Substitutions in a nanobody against a bacterial endonuclease

Target, a bacterial endonuclease or one domain of it: MFTVYAIKSIKNNYVYVGLTKNLENRLARHNSGREKTTKPHRPFRLIRTENFKTWQEARNREKQLKSGYGKEFLKTLI

Starting nanobody: EVQLVESGGGLVQPGGSLRLSCAASGFTISSYGTSWVRQAPGKGLEWIGRISSSGSTKYNPSLESLVTISRDNSKNTLYLQMNSLRAEDTATYYCARDFNKNTGGNIFNMAYWGQGTTVTVSS

A model of the two together, with the target as the first chain:
């Protein structure tokens, strides 16, 4: 099971999209400051999860959500 | 999936009282520590207090006389009772769940956060 997720900073407008096989652990790493890219924007709330059976499907969706179209879609969830 | 949903916010007069609710789904509320945190407009996040999995509470010393955290395990719901409200208590109030059972008072050890409920204290 591969999870594509989006997290939104509580304190500012930053949104991050990621792909993981262990969402709970990855979210804890984001919020505890163990993910260098997202650390300045902590803490985060989860705004989207999508599960896939294959890595390729998840990877394609991750790319889509990181695109301009995907960013506009994610803004509607905030 | 784990979700936390706050409710009960709104407009309240100075000196009034308000009880906020945080409905949990996707986990059992008594299995983790949970906290209330608030953010006043233009300010940073302020930790209010925490209730542990065993039911023990701990509060921000500056707020301890004004707030009470409780939970109802049969409804899987966390509560924040606030009394003697002042304009400076105007904020968005969040509930959050710890990642593990040994954290407390540290907003950076909270893995899941709700969307928040807004309290406005104004005459």
């Amino acid at each position: 099971m591969f999870t594509v997720y989006a997290i939104k900073s509580i304190k500012n407008n930053y949104v991050y999209v990621g792909l993981t096989k262990n969402l709970e652990n990855r979210l804890a790493r984001h919020n505890s400051g163990r993910e260098k890219t997202t650390k300045p924007h902590r803490p985060f709330r989860l705004i989207r999860t999508e599960n896939f059976k294959t890595w390729q499907e998840a990877r394609n969706r991750e790319k889509q959500l990181k695109s301009g179209y995907g960013k506009e879609f994610l803004k509607t969830l905030i | 999936e784990v979700q936390l949903v706050e409710s009960g916010g709104g407009l309240v007069q100075p000196g009034g009282s308000l009880r906020l609710s945080c409905a949990a789904s996707g986990f059992t509320i008594s299995s983790y520590g949970t906290s209330w945190v608030r953010q006043a407009p233009g300010k940073g996040l302020e930790w209010i207090g925490r209730i542990s999995s065993s039911g023990s509470t701990k509060y921000n010393p500056s707020l301890e006389s004004l707030v009470t955290i409780s939970r109802d395990n049969s409804k899987n719901t966390l509560y924040l009772q606030m009394n003697s409200l002042r304009a400076e208590d105007t904020a968005t109030y969040y509930c959050a769940r710890d990642f593990n059972k040994n954290t407390g008072g540290n907003i950076f050890n909270m893995a899941y956060w709700g969307q928040g409920t807004t309290v406005t204290v104004s005459s």

Every structure and binding outcome here is a computational prediction, not a measurement. Residues are numbered sequentially along each chain, with no antibody numbering scheme.

The site has two parts. On a target helix, the binder's CDR3 loop supplies the contacts: R97 forms a salt bridge with target E24, F99 rests against target E24 and A28, and Y112 covers target E24 and L27. The backbones of binder M110 and A111 hydrogen-bond to target N31. Nearby, binder F108 lies against target R42, while the binder's framework residues L45, Y94 and W113 share a patch formed by target I10, P43 and R45.

Each design makes substitutions in the reference, the best binder so far, which is initially the starting nanobody.

Problem: Does F108Q+Y112V make this nanobody a weaker binder?

Solution: Yes, it is predicted to be weaker. The aromatic rings that meet target R42, E24 and L27 are gone, and the binder cannot be placed with confidence. Lost packing is a plausible cause, though either substitution could be responsible.

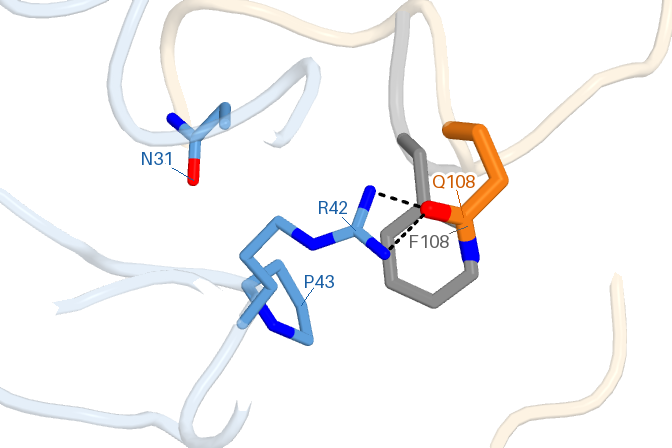
F108Q beside target N31, R42 and P43, with the old side chain gray, the new one orange and target residues blue. Only one of the repeated predictions is pictured each time, with dashes for its possible hydrogen bonds; only those that persist from model to model count as bonds in the text.

Problem: F99K+Y112H: keep or toss?

Solution: Toss; predicted binding worsens greatly. Both original rings lie on the target helix, together covering E24, L27 and A28. Their more polar replacements may suit that surface less well, but no reliable pose emerges to show it.

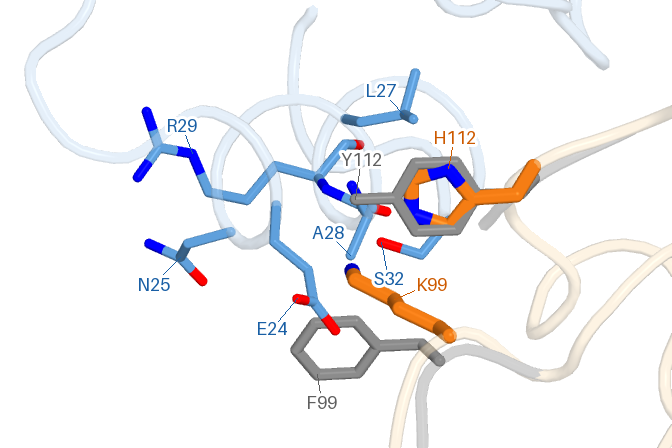
F99K+Y112H laid onto the reference pose, with target E24, N25, L27, A28, R29 and S32.

Problem: I need a binder at least as good as the reference. Does A111L+Y112K clear that bar?

Solution: No, it is predicted to fall far short. Leucine adds bulk where the backbone bonds to target N31, and lysine replaces the ring on target E24 and L27. The pose becomes uncertain, so a positive charge near acidic E24 is apparently not enough.

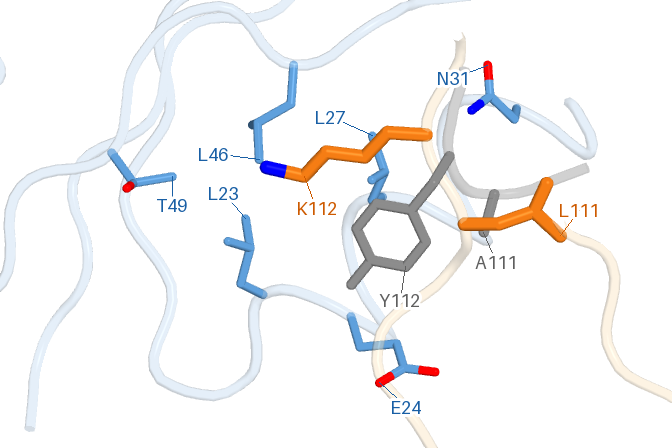
A111L+Y112K laid onto the reference pose, with target L23, E24, L27, N31, L46 and T49.

Problem: Would F99K+F108Y make binding worse or better?

Solution: Neither; predicted binding is about the same, and the reference stays. K99 still touches target A28 but loses E24, while Y108 meets target R42 as phenylalanine does. This suggests that position 99 can do without a ring.

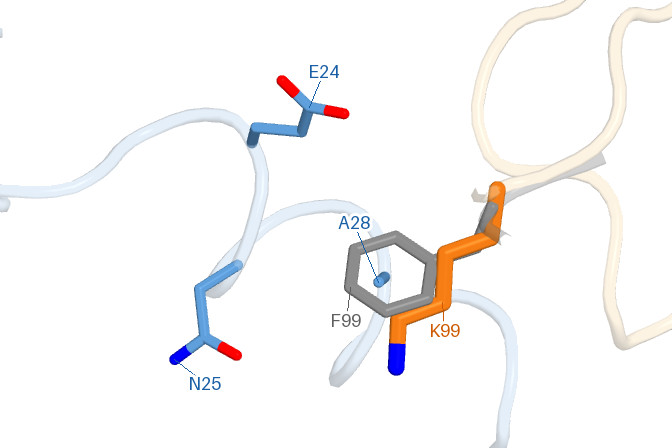
F99K with target E24, N25 and A28.

Problem: Might F108E+A111M weaken binding?

Solution: Yes, modelled binding is weaker. Glutamate could in principle pair with target R42, but it gives up the ring lying there, and methionine needs more room near target N31. Without a trustworthy pose, neither explanation can be confirmed.

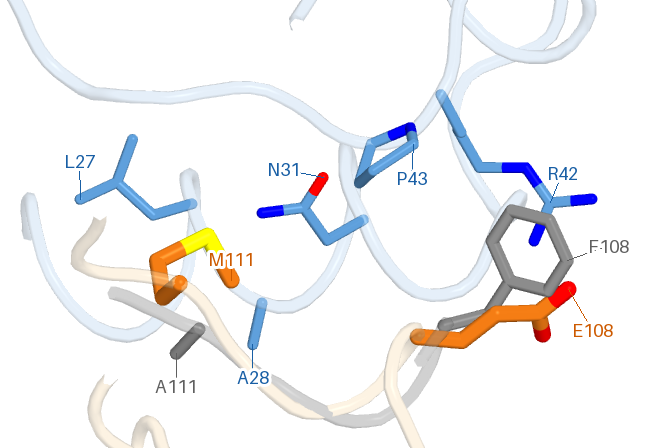
F108E+A111M with target L27, A28, N31, R42 and P43.

Problem: Is I107F+Y112E one to keep or to toss?

Solution: Toss; computed binding is much worse. I107 only grazes target P43, whereas Y112 lies on target E24 and L27. The new contacts are uncertain, but glutamate at 112 may both lose packing and repel target E24.

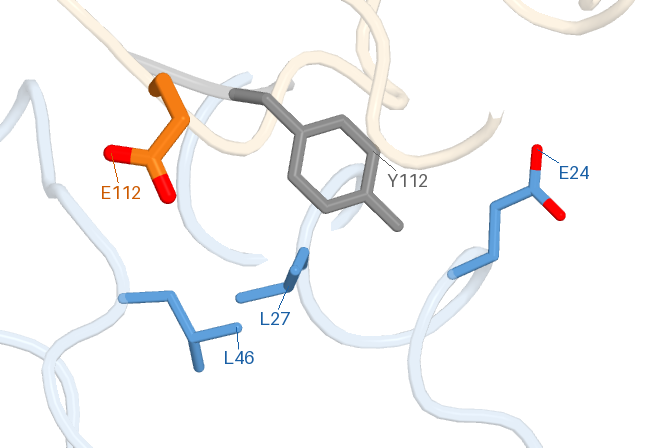
Y112E with target E24, L27 and L46.

Problem: Does A111Q+Y112R at least match the reference?

Solution: No, it is predicted to bind far worse, with no dependable pose. Glutamine brings polar bulk near target N31, and arginine, although attracted to acids such as target E24, may replace tyrosine poorly against target L27.

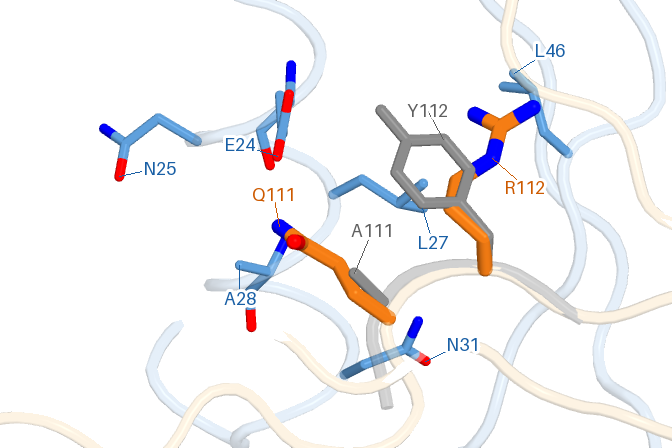
A111Q+Y112R laid onto the reference pose, with target E24, N25, L27, A28, N31 and L46.

Problem: Hypothetically, would Y32N help binding or hurt it?

Solution: Neither, by prediction, so it is not carried forward. Y32 in CDR1 only brushes target E24, and asparagine makes no lasting contact, consistent with a peripheral position. Elsewhere, A111 gains target L27 and Y112 gains target L46, while F99 loses target A28.

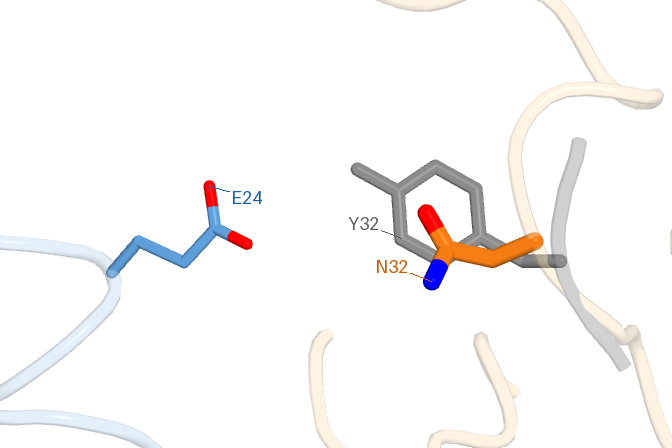
Y32N with target E24.

Problem: Can you tell whether M110V gives a weaker binder?

Solution: It gives a far weaker one in the prediction. M110 bonds to target N31 through its backbone, which valine also has, yet the pose becomes unreliable. Methionine's side chain may support the loop shape that presents this backbone.

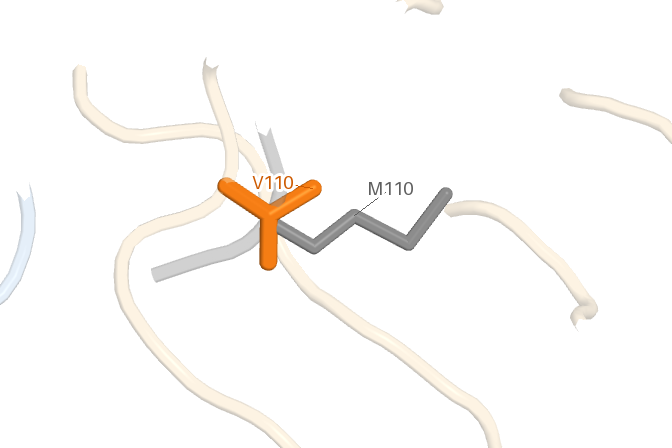
M110V, with no target residue close enough to draw.

Problem: G105D+F108Y: keep or toss, for binding?

Solution: Keep; predicted binding improves greatly, and this design becomes the reference. Position 105 has no stable target contact before or after, and Y108 retains the contact with target R42, so the contacts do not explain the gain. F108Y also appears in the neutral F99K+F108Y design, but neither substitution is tested alone.

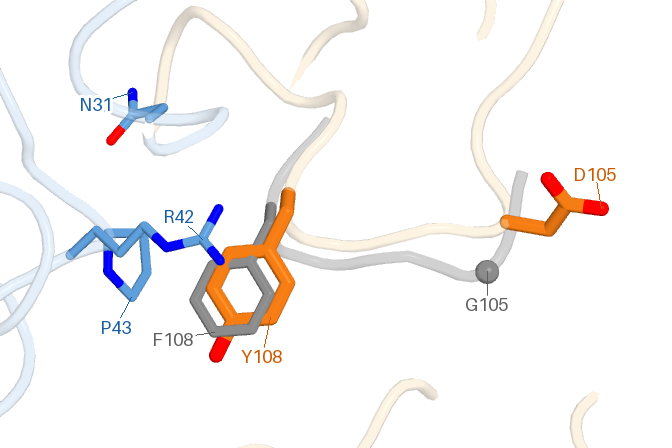
G105D+F108Y with target N31, R42 and P43.

Problem: Does A111V clear the bar set by the new reference?

Solution: Yes, it is predicted to surpass it by far, and it becomes the reference. Alanine here touches target A28 and bonds through its backbone to target N31. Valine keeps both and also reaches target L27, probably filling a small hydrophobic space on the helix. F99 meanwhile loses target A28.

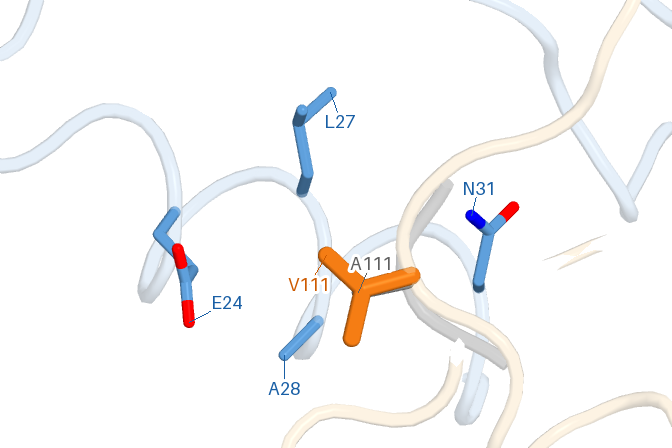
A111V with target E24, L27, A28 and N31.

Problem: Would N100P leave binding better or worse?

Solution: Worse, as modelled. Neither residue holds a contact with the target, and F99 even regains target A28, so the contacts offer no clear reason. Proline may restrict the CDR3 backbone unfavorably.

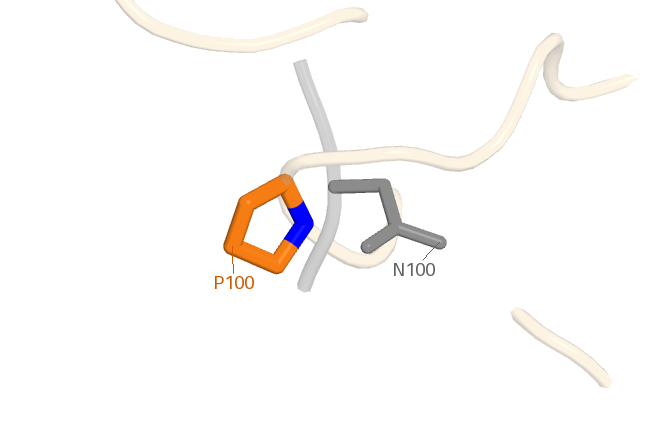
N100P, with no target residue near enough to show.

Problem: I wonder whether V111W+Y112N makes a weaker binder. Does it?

Solution: Yes, binding is expected to be much weaker, and no convincing pose remains. Tryptophan may be too large for valine's place on target L27 and A28, and asparagine too short to cover target E24 and L27.

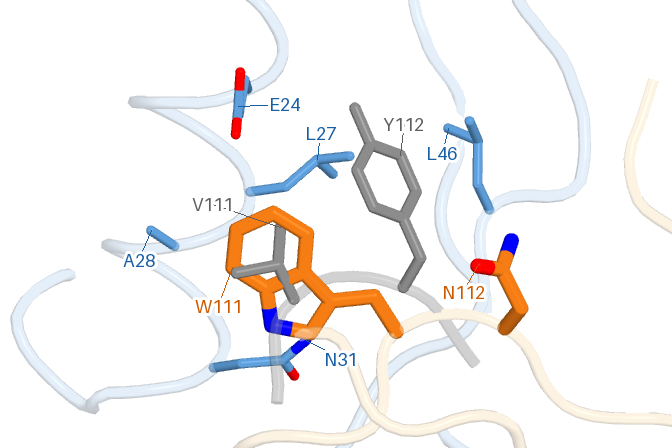
V111W+Y112N with target E24, L27, A28, N31 and L46.

Problem: Should S53D+F99A be kept or tossed?

Solution: Kept; predicted binding improves, making this the reference. Position 53 in CDR2 has no steady contact either way. Alanine gives up F99's faint touch on target E24, and Y112 gains target L46. That extra packing may help, but the gain cannot be assigned to either substitution.

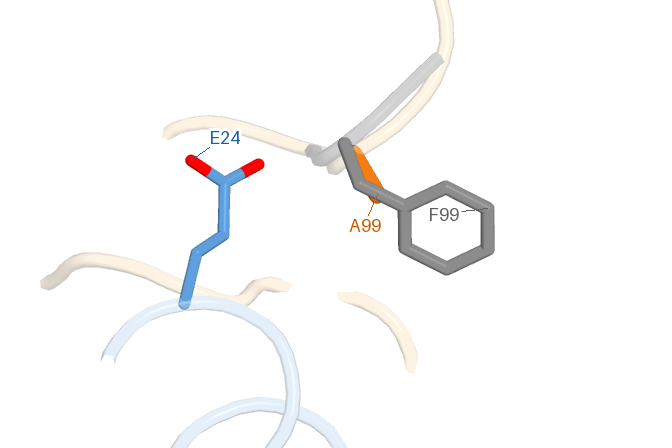
F99A with target E24.

Problem: Is M110N at least as good as the reference?

Solution: No, computed binding falls far short. The backbone hydrogen bond to target N31 fades to a glancing contact, and Y112 loses target L46. As with valine, the replacement may fail to hold the loop in position.

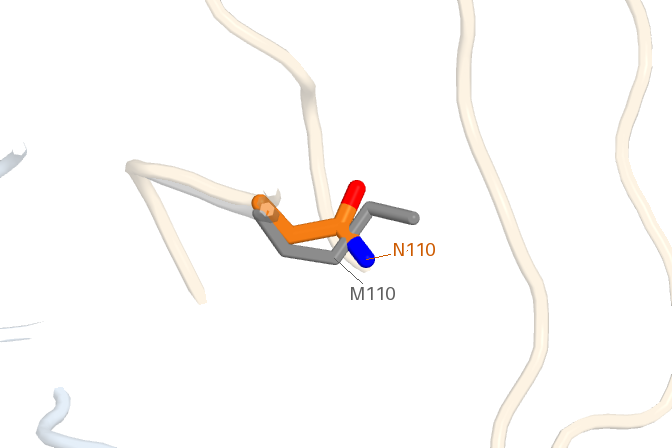
M110N, with no target residue within drawing range.

Problem: Would M110L+Y112K make the binder better or worse?

Solution: Much worse, by prediction, and its placement is uncertain. The design alters the residue bonded to target N31 and removes the ring spanning target E24, L27 and L46. Either could matter, so leucine's own effect is unknown.

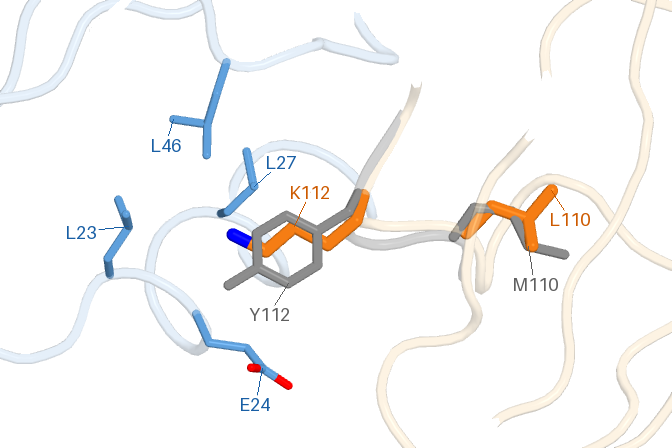
M110L+Y112K laid onto the reference pose, with target L23, E24, L27 and L46.

Problem: Does Y112H on its own weaken binding?

Solution: Yes, predicted binding is weaker. Histidine still lies on target E24 and L27 and adds a hydrogen bond to E24, but loses target L46. The new bond apparently cannot make up for tyrosine's broader packing.

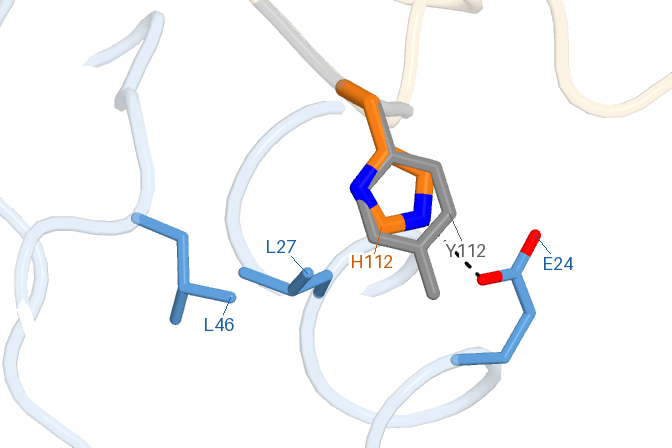
Y112H with target E24, L27 and L46.

Problem: M110F+V111A: keep it or toss it?

Solution: Toss it; modelled binding worsens sharply, leaving no secure pose. Alanine undoes the favorable valine that reaches target L27, and phenylalanine may also disturb the backbone bonded to target N31.

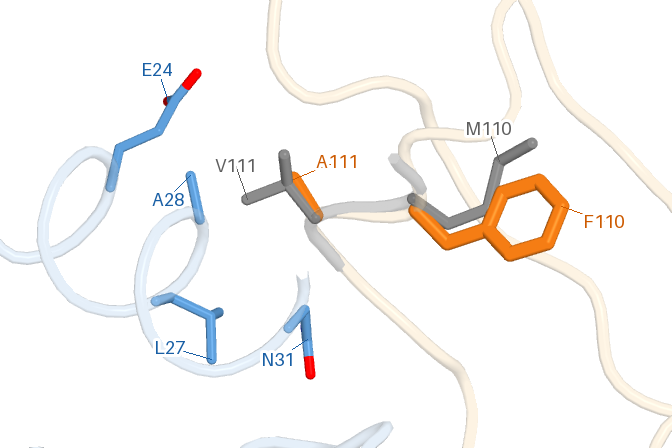
M110F+V111A laid onto the reference pose, with target E24, L27, A28 and N31.

The best design carries S53D+F99A+G105D+F108Y+A111V. It is predicted to bind far better than the starting nanobody, with a confidently modelled interface.

Its sequence: EVQLVESGGGLVQPGGSLRLSCAASGFTISSYGTSWVRQAPGKGLEWIGRISDSGSTKYNPSLESLVTISRDNSKNTLYLQMNSLRAEDTATYYCARDANKNTGDNIYNMVYWGQGTTVTVSS

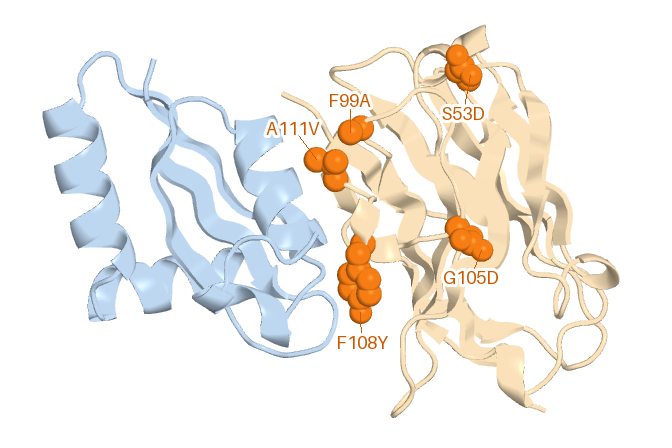
The whole final complex, with the target pale blue, the binder pale orange and side chains that differ from the start as orange spheres.

The predictions favor a binder whose CDR3 fits closely against the target helix. Position 111 suits a compact hydrophobic side chain, with valine covering target L27 and A28. Position 112 suits tyrosine, which spans target E24, L27 and L46. Position 110 suits methionine, although it reaches target N31 through its backbone. An aromatic ring at 108 against target R42 is also favored.

The rest of the modelled interface is never varied: binder R97 pairs with target E24, and framework L45, Y94 and W113 cover target I10, P43 and R45. In the final design, binder E1 also hydrogen-bonds to target T49, and binder Q115 touches target R45. Aspartates at 53 and 105 and alanine at 99 accompany predicted gains without steady contacts of their own.

The predictions argue against replacing M110 or Y112, or putting proline at 100. Side chains larger than valine at 111, and glutamine or glutamate at 108, also look unpromising, though they are tried only alongside other substitutions.